Q: A tryptophan, flanked in sequence by two acidic residues, sits on a strand of our target, the single-stranded DNA-binding protein from Erysipelotrichaceae. The binder is a nanobody, and numbering runs sequentially along each chain.

The target is: MINYMMLEGRLINDPQPIKLEKNLKLQFQLEFNYFGNKTGVINCSVWNEKAKELTYLEKGMKIVAAGSLVPLEWDNKKTGLKSHGHEFRITDARKID

The starting nanobody is: QVQLQESGGGLVQAGGSLRLSCVASGRHANVDEMVWFRQAPGKERKFVAAIVGGETNYAESVKGRFTISRDNAKNTVHLQMNSLKPEDTAVYYCHSENPFLKIEYWGKGTQVTVSS

Predicted complex (target, then binder):
């Protein structure tokens, strides 16, 4: 069963590092094009050694990234409902521009 | 980056109805998860209603009287308020959050006043 995704996109925020015990997570959002002139945004994560390599990225930079789509769920105490989302878990990326 | 704007508040007699709207704007704004809160004078903000995807939740004090709905084409969420009571008097705020970036978005609020 295949779970693989590749996007070219632009960072819309500076990456945020998060230290989780022995792990490093780097989070940011990518803006990407679809259907000609339409744009979307996807939440992205990068882990550990690859996260260290990508800490130089900044808002506005363009990258090509590859990885997998990961579903997210969490209980939202404000709403009393379960919230849902997705993230692009990047395993390889390269700055372009 | 997301901006929320409420409208539809006003003065209404007890037993009356109002329809609030909250429009989300800004780059990649969406209304998949939206919440209404209200704040009476001197009180804390309290949950009123939420819509998350196709599911809704309501505070007990408004169940059966208020209905939250969404118009994705217009990035708008509505709160239909029926059988209004004086205790519903408050400033009503729409709220959204981005838990990924840990950012909360609040509208400026719209006043609802229910006279007896």
């Amino acid at each position: 069963m295949i779970n693989y995704m590749m996007l070219e996109g632009r960072l819309i925020n500076d990456p945020q590092p998060i230290k989780l015990e022995k792990n490093l997570k780097l989070q940011f959002q990518l803006e990407f094009n679809y259907f000609g002139n339409k744009t979307g945004v996807i939440n992205c994560s990068v882990w550990n050694e690859k996260a260290k390599e990508l800490t130089y990225l900044e808002k506005g930079m363009k990258i090509v990234a590859a990885g997998s789509l990961v579903p997210l769920e969490w209980d939202n105490k404000k709403t009393g409902l379960k919230s849902h989302g997705h993230e692009f878990r990047i395993t390889d990326a390269r700055k372009i521009d | 980056q997301v901006q929320l704007q409420e409208s539809g508040g006003g003065l209404v007699q007890a037993g009356g109805s109002l329809r609030l709207s909250c429009v989300a704007s800004g780059r990649h704004a969406n209304v998949d998860e939206m919440v209404w809160f209200r704040q009476a004078p001197g009180k804390e903000r309290k949950f009123v209603a939420a819509i998350v995807g196709g599911e809704t939740n309501y505070a007990e004090s408004v169940k059966g009287r208020f209905t939250i709905s969404r118009d994705n084409a217009k990035n708008t969420v509505h709160l239909q308020m029926n059988s209004l009571k004086p205790e519903d008097t408050a400033v009503y705020y729409c709220h959204s959050e981005n838990p990924f970036l840990k950012i909360e978005y609040w509208g400026k609020g719209t006043q609802v006043t229910v006279s007896s």

What evidence do we have?

A: Every structure and binding effect here is inferred by computation, and none is observed. Each variant edits the best design so far, the baseline, and is compared with it.

Q: Would you expect glutamate 55 to isoleucine, proline 99 to tyrosine and phenylalanine 100 to serine to loosen the binder's hold?

A: No, the predicted hold is about the same. The edits fall in the binding loops CDR2 and CDR3, but neither the start nor the variant docks convincingly, so there are no contacts to compare. The start remains the baseline.

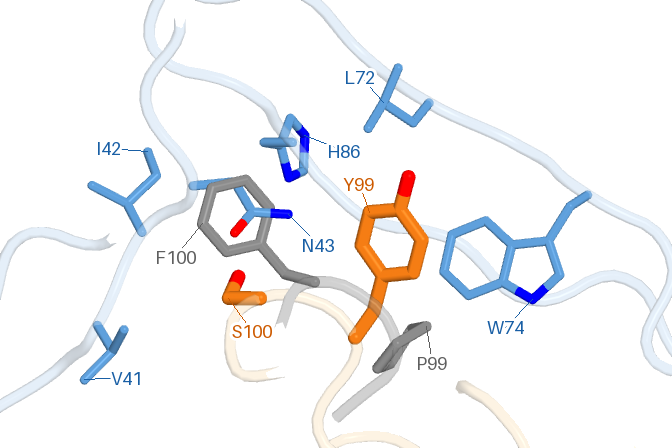
Proline 99 to tyrosine and phenylalanine 100 to serine near target Asn43, Leu72 and Trp74, with the old binder laid onto the new pose, old side chains gray, new ones orange and target residues blue. Throughout, dashed lines are the polar contacts of just the one model drawn; the description keeps to bonds found in a majority of the models.

Q: Say we engineer in alanine 50 to isoleucine. Gain, loss or no real change?

A: A predicted loss. This adds branched bulk to CDR2, but with no reliable pose, contacts cannot explain the result. Ala50 stays.

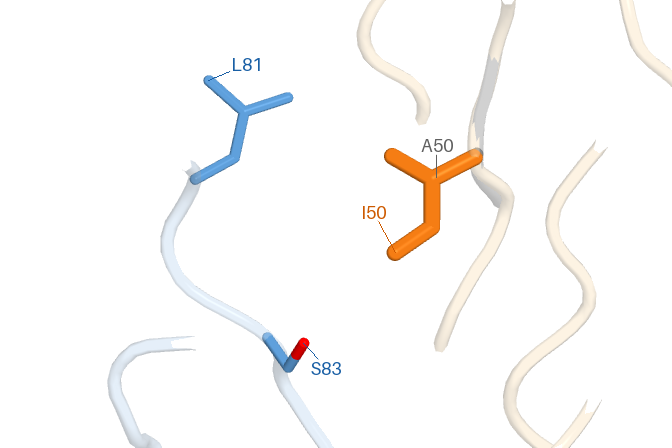
Alanine 50 to isoleucine near target Leu81 and Ser83, with the old binder laid onto the new pose.

Q: Is a variant with alanine 50 to leucine and threonine 56 to arginine worth pursuing?

A: No, it is predicted to bind worse, and its placement is still uncertain. Position 50 may dislike bulk, though the new CDR2 charge could also be responsible.

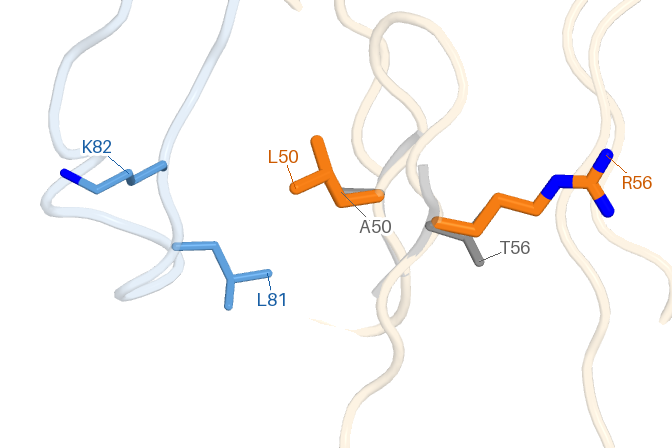
Alanine 50 to leucine and threonine 56 to arginine near target Leu81 and Lys82, with the old binder laid onto the new pose.

Q: What do valine 35 to threonine and leucine 101 to methionine do to affinity?

A: They raise predicted affinity greatly, and a credible pose appears. In CDR1, Thr35 rests against target Thr79. In CDR3, Met101 lies across target Gln16, Gln27, Phe28 and Gln29, and its backbone hydrogen-bonds to Gln16.

Flexible, unbranched methionine may fit these strands better than leucine, while threonine adds polarity without changing size much. Neither edit can be credited alone, and both enter the baseline.

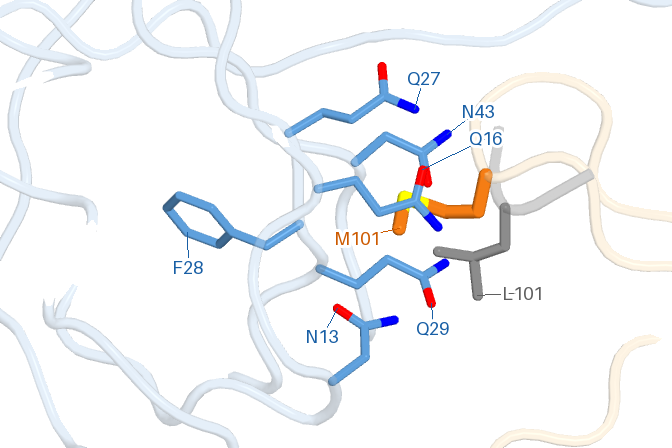
Leucine 101 to methionine with target Gln16, Gln27, Phe28 and Gln29.

Q: Good or bad for binding: alanine 50 to isoleucine again, now with histidine 95 to phenylalanine?

A: Very bad, the prediction says. In the baseline, Ala50 sits against target Thr79 and His95 only grazes target Lys78. The variant has no dependable pose. Crowding at Thr79 would fit the earlier losses with larger residues at 50, but Phe95 may contribute.

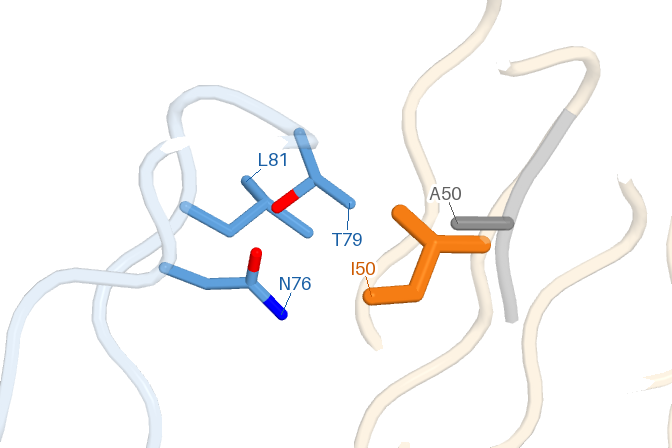
Alanine 50 to isoleucine with target Asn76, Thr79 and Leu81.

Q: Would arginine 27 to tyrosine, phenylalanine 100 to serine and methionine 101 to lysine loosen the hold?

A: Yes, the predicted hold loosens sharply and the docking becomes uncertain. The baseline's Arg27, in CDR1, forms a salt bridge with target Glu31. Its Phe100 nestles among target Gln27, Asn43, Cys44, Leu72 and Glu87, with a backbone hydrogen bond to Gln27. The edits remove a charge partner and a ring, and put a charge where Met101 packed. Any of these could be costly.

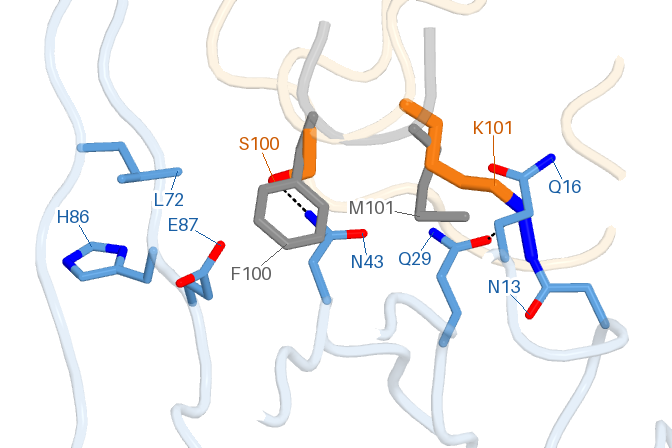
Phenylalanine 100 to serine and methionine 101 to lysine near target Gln16, Gln29, Asn43 and Leu72.

Q: Suppose we make proline 99 to isoleucine. Gain, loss or neither?

A: No real change is predicted. Isoleucine leans on target Trp74 just as proline does and finds no new partner. The proline ring seems dispensable, but the baseline keeps it.

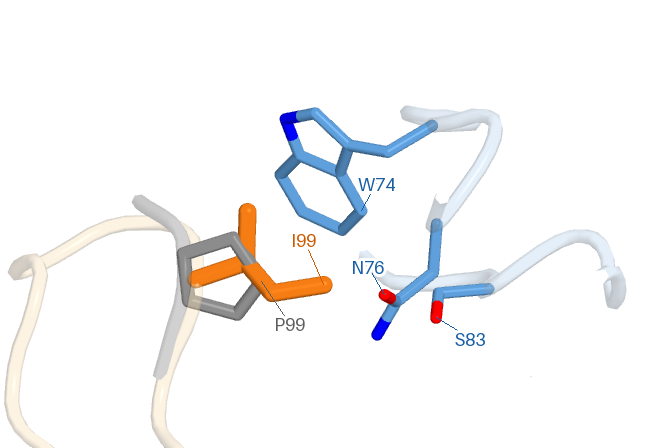
Proline 99 to isoleucine beside target Trp74.

Q: Is isoleucine 51 to tyrosine with asparagine 57 to glutamine worth pursuing?

A: No, modelled binding is worse. In CDR2, Ile51 brushes target Leu81, while Tyr51 makes no lasting contact. Asn57 hydrogen-bonds to the backbone of target Thr79 and packs against Leu81. Gln57 touches those residues without the bond, perhaps because its extra carbon misplaces the amide.

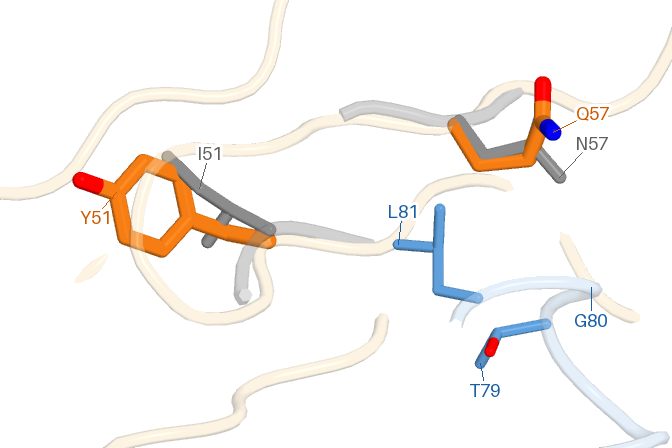
Isoleucine 51 to tyrosine and asparagine 57 to glutamine by target Thr79, Gly80 and Leu81.

Q: How do asparagine 57 to aspartate, phenylalanine 100 to leucine and methionine 101 to glutamine affect affinity?

A: They reduce predicted affinity steeply, leaving no trustworthy pose. Aspartate cannot donate a hydrogen bond as asparagine can, leucine lacks phenylalanine's broad face, and glutamine is more polar than methionine. Each alters an interface residue, so the cause stays open.

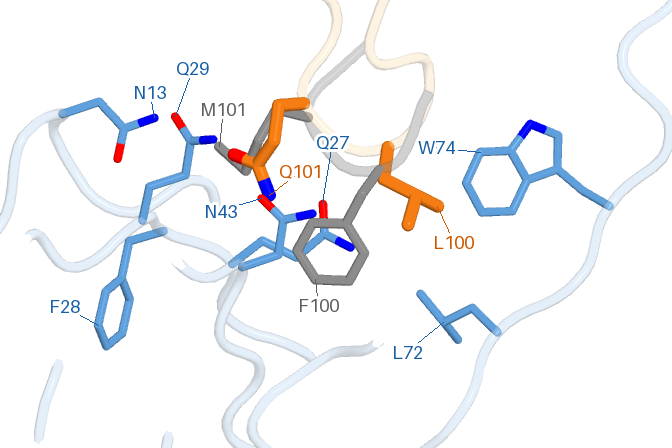
Phenylalanine 100 to leucine and methionine 101 to glutamine near target Gln27, Phe28, Gln29 and Leu72.

Q: Good or bad: asparagine 57 to methionine alone?

A: Bad for predicted binding. Methionine still meets target Leu81 but loses the hydrogen bond to the Thr79 backbone. Farther off, binder Asn98 loses its bond to target Asn43. Together with the glutamine variant, this suggests that packing at 57 cannot replace a well-placed polar group.

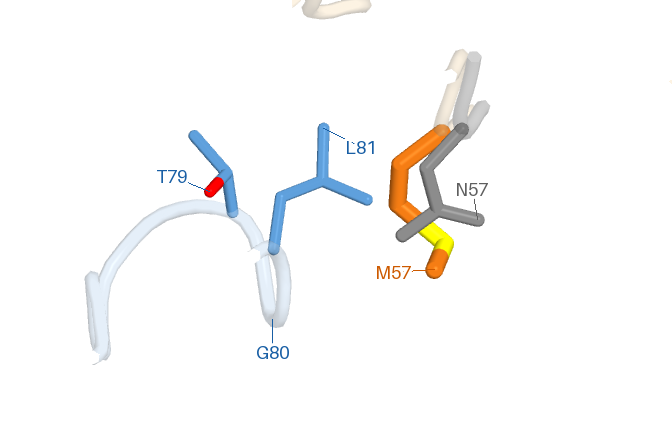
Asparagine 57 to methionine by target Thr79, Gly80 and Leu81.

Q: Would you expect asparagine 30 to serine, asparagine 98 to aspartate and phenylalanine 100 to tyrosine to loosen the hold?

A: No, they are predicted to tighten it. Position 30 in CDR1 has no stable contact either way. Asp98 hydrogen-bonds to target Gln29, where Asn98 bonded to Asn43. Tyr100 keeps phenylalanine's contacts, reaches target Trp74, and adds hydrogen bonds to Glu87 and the Cys44 backbone.

A hydroxyl that satisfies polar groups around the ring is a plausible cause, though it is not isolated. All three edits join the baseline.

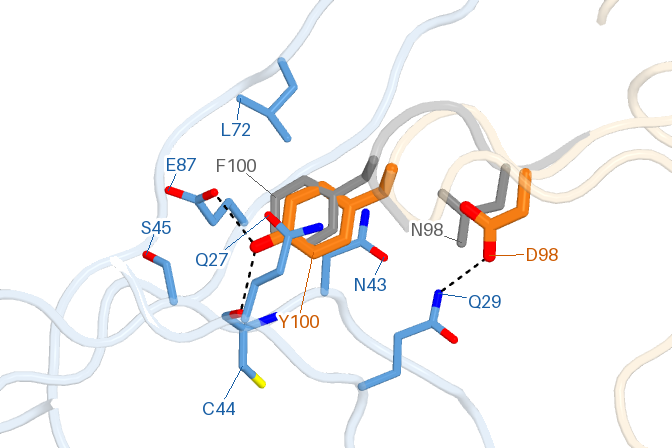
Asparagine 98 to aspartate and phenylalanine 100 to tyrosine with target Gln29, Asn43, Cys44 and Glu87.

Q: Say we introduce valine 52 to proline, aspartate 98 to lysine and tyrosine 100 to aspartate. Gain, loss or no change?

A: A large predicted loss, with no convincing docking left. Val52 packs against target Leu81 in the baseline, and proline may distort CDR2 there. Lys98 reverses the charge beside target Gln29, while Asp100 trades the ring for a short acid that target Glu87 could repel.

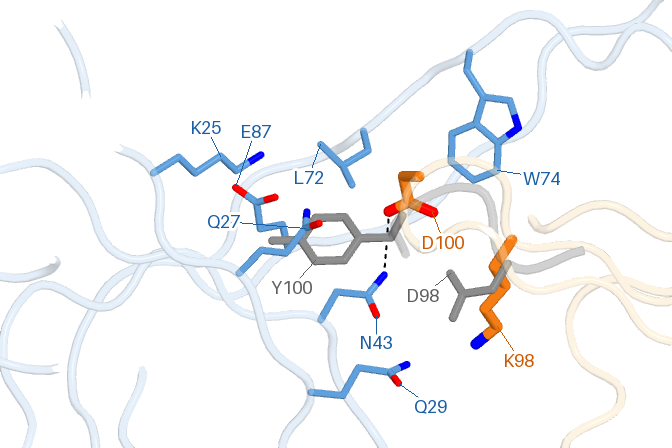
Aspartate 98 to lysine and tyrosine 100 to aspartate near target Gln29, Asn43 and Glu87.

Q: Is tyrosine 100 to arginine worth pursuing on its own?

A: No, it is expected to bind far worse. Arginine keeps the backbone bond to target Gln27 and touches Leu72 and Trp74, but loses Cys44 and Glu87 and the packing on Gln27 and Asn43. It forms no salt bridge with Glu87, despite the opposite charge.

Elsewhere, binder Asp98 switches from target Gln29 to Asn43, binder Glu33 bonds to the target's His84 backbone, and binder Glu97 pairs with target Lys78. These apparently cannot make up for the ring and its hydroxyl.

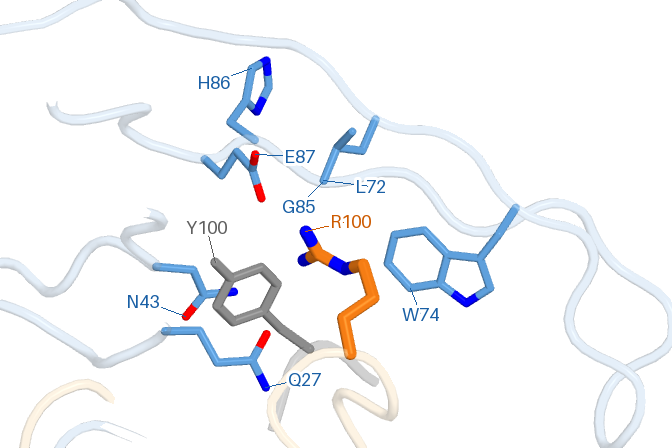
Tyrosine 100 to arginine among target Gln27, Asn43, Leu72, Trp74 and Glu87.

Q: What happens to affinity with arginine 27 to glycine and tyrosine 100 to aspartate?

A: Predicted affinity falls heavily, and the pose is no longer reliable. Glycine has no side chain to pair with target Glu31, and aspartate is too small to cover tyrosine's patch. Their separate costs are unknown.

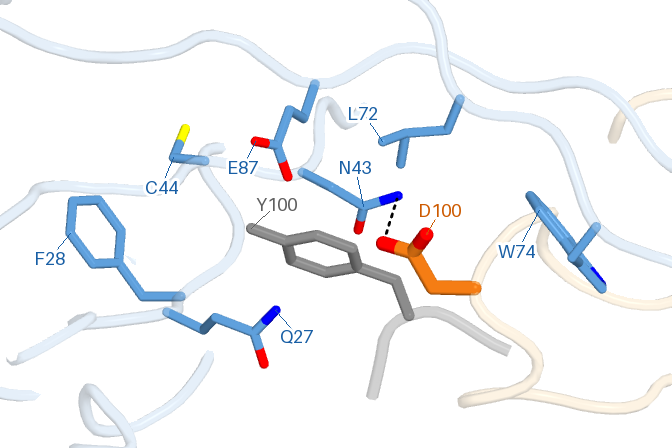
Tyrosine 100 to aspartate near target Gln27, Asn43, Cys44 and Glu87.

Q: Good or bad for binding: proline 99 to tryptophan?

A: Good, by the prediction. Proline touches only target Trp74, whereas the broad indole also spreads over Leu72, Ser83 and Gly85. Binder Tyr100 gives up its own Trp74 contact. Since isoleucine changed little, the wider coverage probably matters more than simply being hydrophobic. Trp99 enters the baseline.

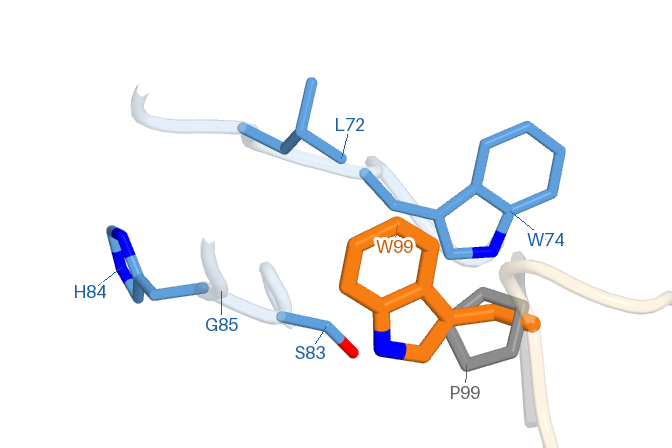
Proline 99 to tryptophan against target Leu72, Trp74, Ser83 and Gly85.

Q: Would glutamate 33 to aspartate and glutamate 104 to aspartate loosen the hold?

A: Yes, the modelled hold is much looser. Glu33 in CDR1 hydrogen-bonds to target Ser83, while Asp33 has no consistent partner. In CDR3, Asp104 preserves glutamate's salt bridge with target Lys78. Binder Trp99 also slips off Ser83, although binder Val52 and Glu55 pick up target Thr79 and Leu81, respectively. Lost reach at 33 is the likelier explanation, but both acids are shortened together.

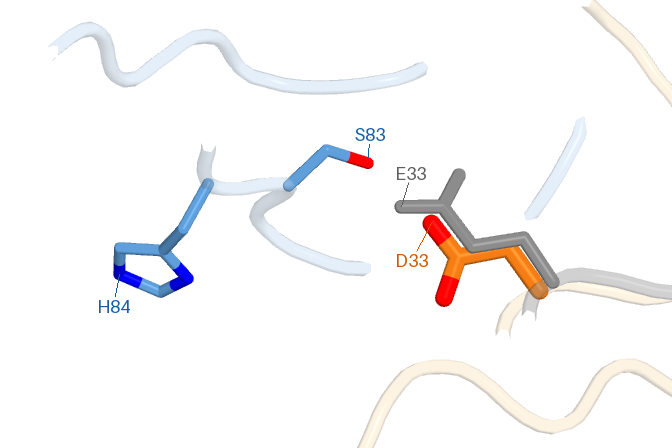
Glutamate 33 to aspartate near target Ser83 and His84.

Q: Suppose we combine arginine 27 to histidine, valine 52 to methionine and asparagine 57 to serine. Gain, loss or neither?

A: A large computed loss. His27 touches and hydrogen-bonds to target Glu31, but the salt bridge is gone. Met52 extends from target Leu81 to Asn76 and Thr79, and Ser57 keeps asparagine's contacts, including the backbone bond. The missing charge pair may matter, but the contacts do not readily account for so large a drop.

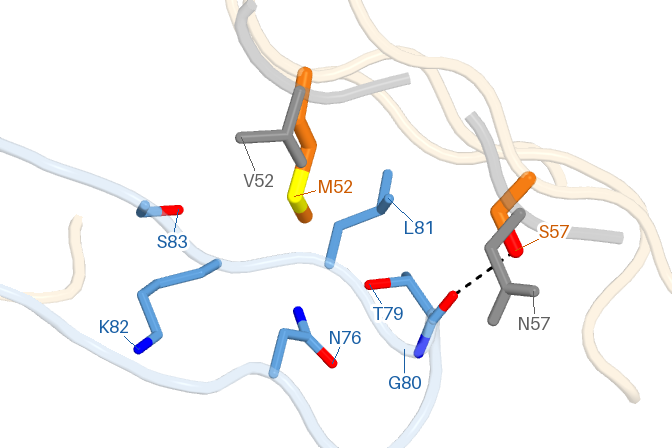
Valine 52 to methionine and asparagine 57 to serine by target Asn76, Thr79 and Leu81.

Q: Is a variant with histidine 28 to lysine, threonine 35 to arginine and tyrosine 100 to glutamate worth pursuing?

A: No, it is predicted to bind far worse and has no settled pose. In the baseline, CDR1's His28 hydrogen-bonds to target Glu31 and Thr39 and also lies against Gly40 and Val41, a fit lysine may not reproduce. Arg35 could crowd target Thr79, and Glu100 puts an acid where the ring sat beside target Glu87.

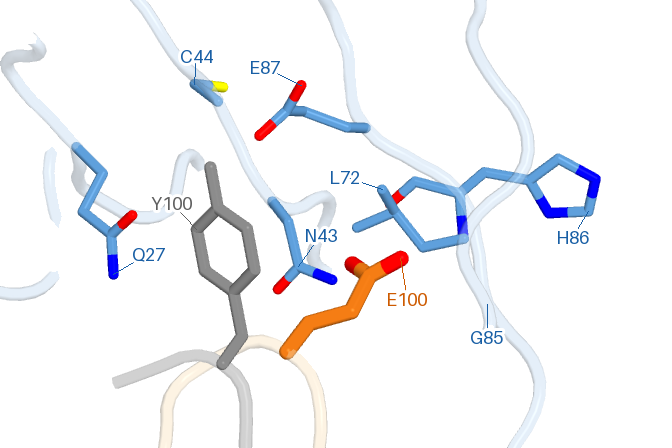
Tyrosine 100 to glutamate near target Asn43, Cys44 and Glu87, with the variant laid onto the earlier design's pose.

Q: Which design is best overall?

A: The baseline that gains Trp99. It also carries Ser30, Thr35, Asp98, Tyr100 and Met101, has a confidently modelled interface, and is predicted to bind far better than the start.

Its sequence is: QVQLQESGGGLVQAGGSLRLSCVASGRHASVDEMTWFRQAPGKERKFVAAIVGGETNYAESVKGRFTISRDNAKNTVHLQMNSLKPEDTAVYYCHSEDWYMKIEYWGKGTQVTVSS

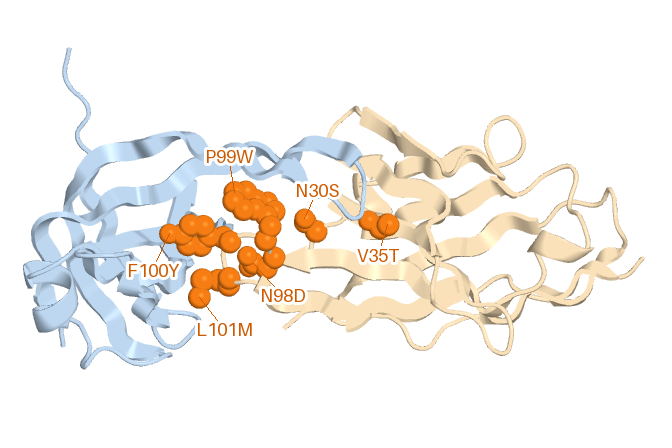
The final complex, with the target pale blue, the binder pale orange and side chains that differ from the start as orange spheres.

Q: So what does this target want from a binder?

A: The predictions favor a CDR3 that lays large, uncharged side chains across the target's strands. That means tryptophan at 99 over Leu72 and Trp74, tyrosine at 100 bonding to Glu87 and the Cys44 backbone, and methionine at 101 along Gln16 and Gln27 to Gln29. Beside them, binder Asp98 accepts a hydrogen bond from target Gln29.

Around that core, they favor keeping binder Arg27 and His28 at target Glu31, binder Glu33 long enough to reach target Ser83, and an acid at 104 for target Lys78. The target's Thr79 and Leu81 loop region is met by compact binder residues, Thr35, Ala50 and Val52, along with framework Phe47 and a short hydrogen-bonding side chain at 57.

They disfavor replacing the ring at 100, especially with a charge, adding bulk at 50 and lengthening the side chain at 57. Losing Arg27 or Met101, or shortening Glu33, also looks risky, though those edits only appear alongside others.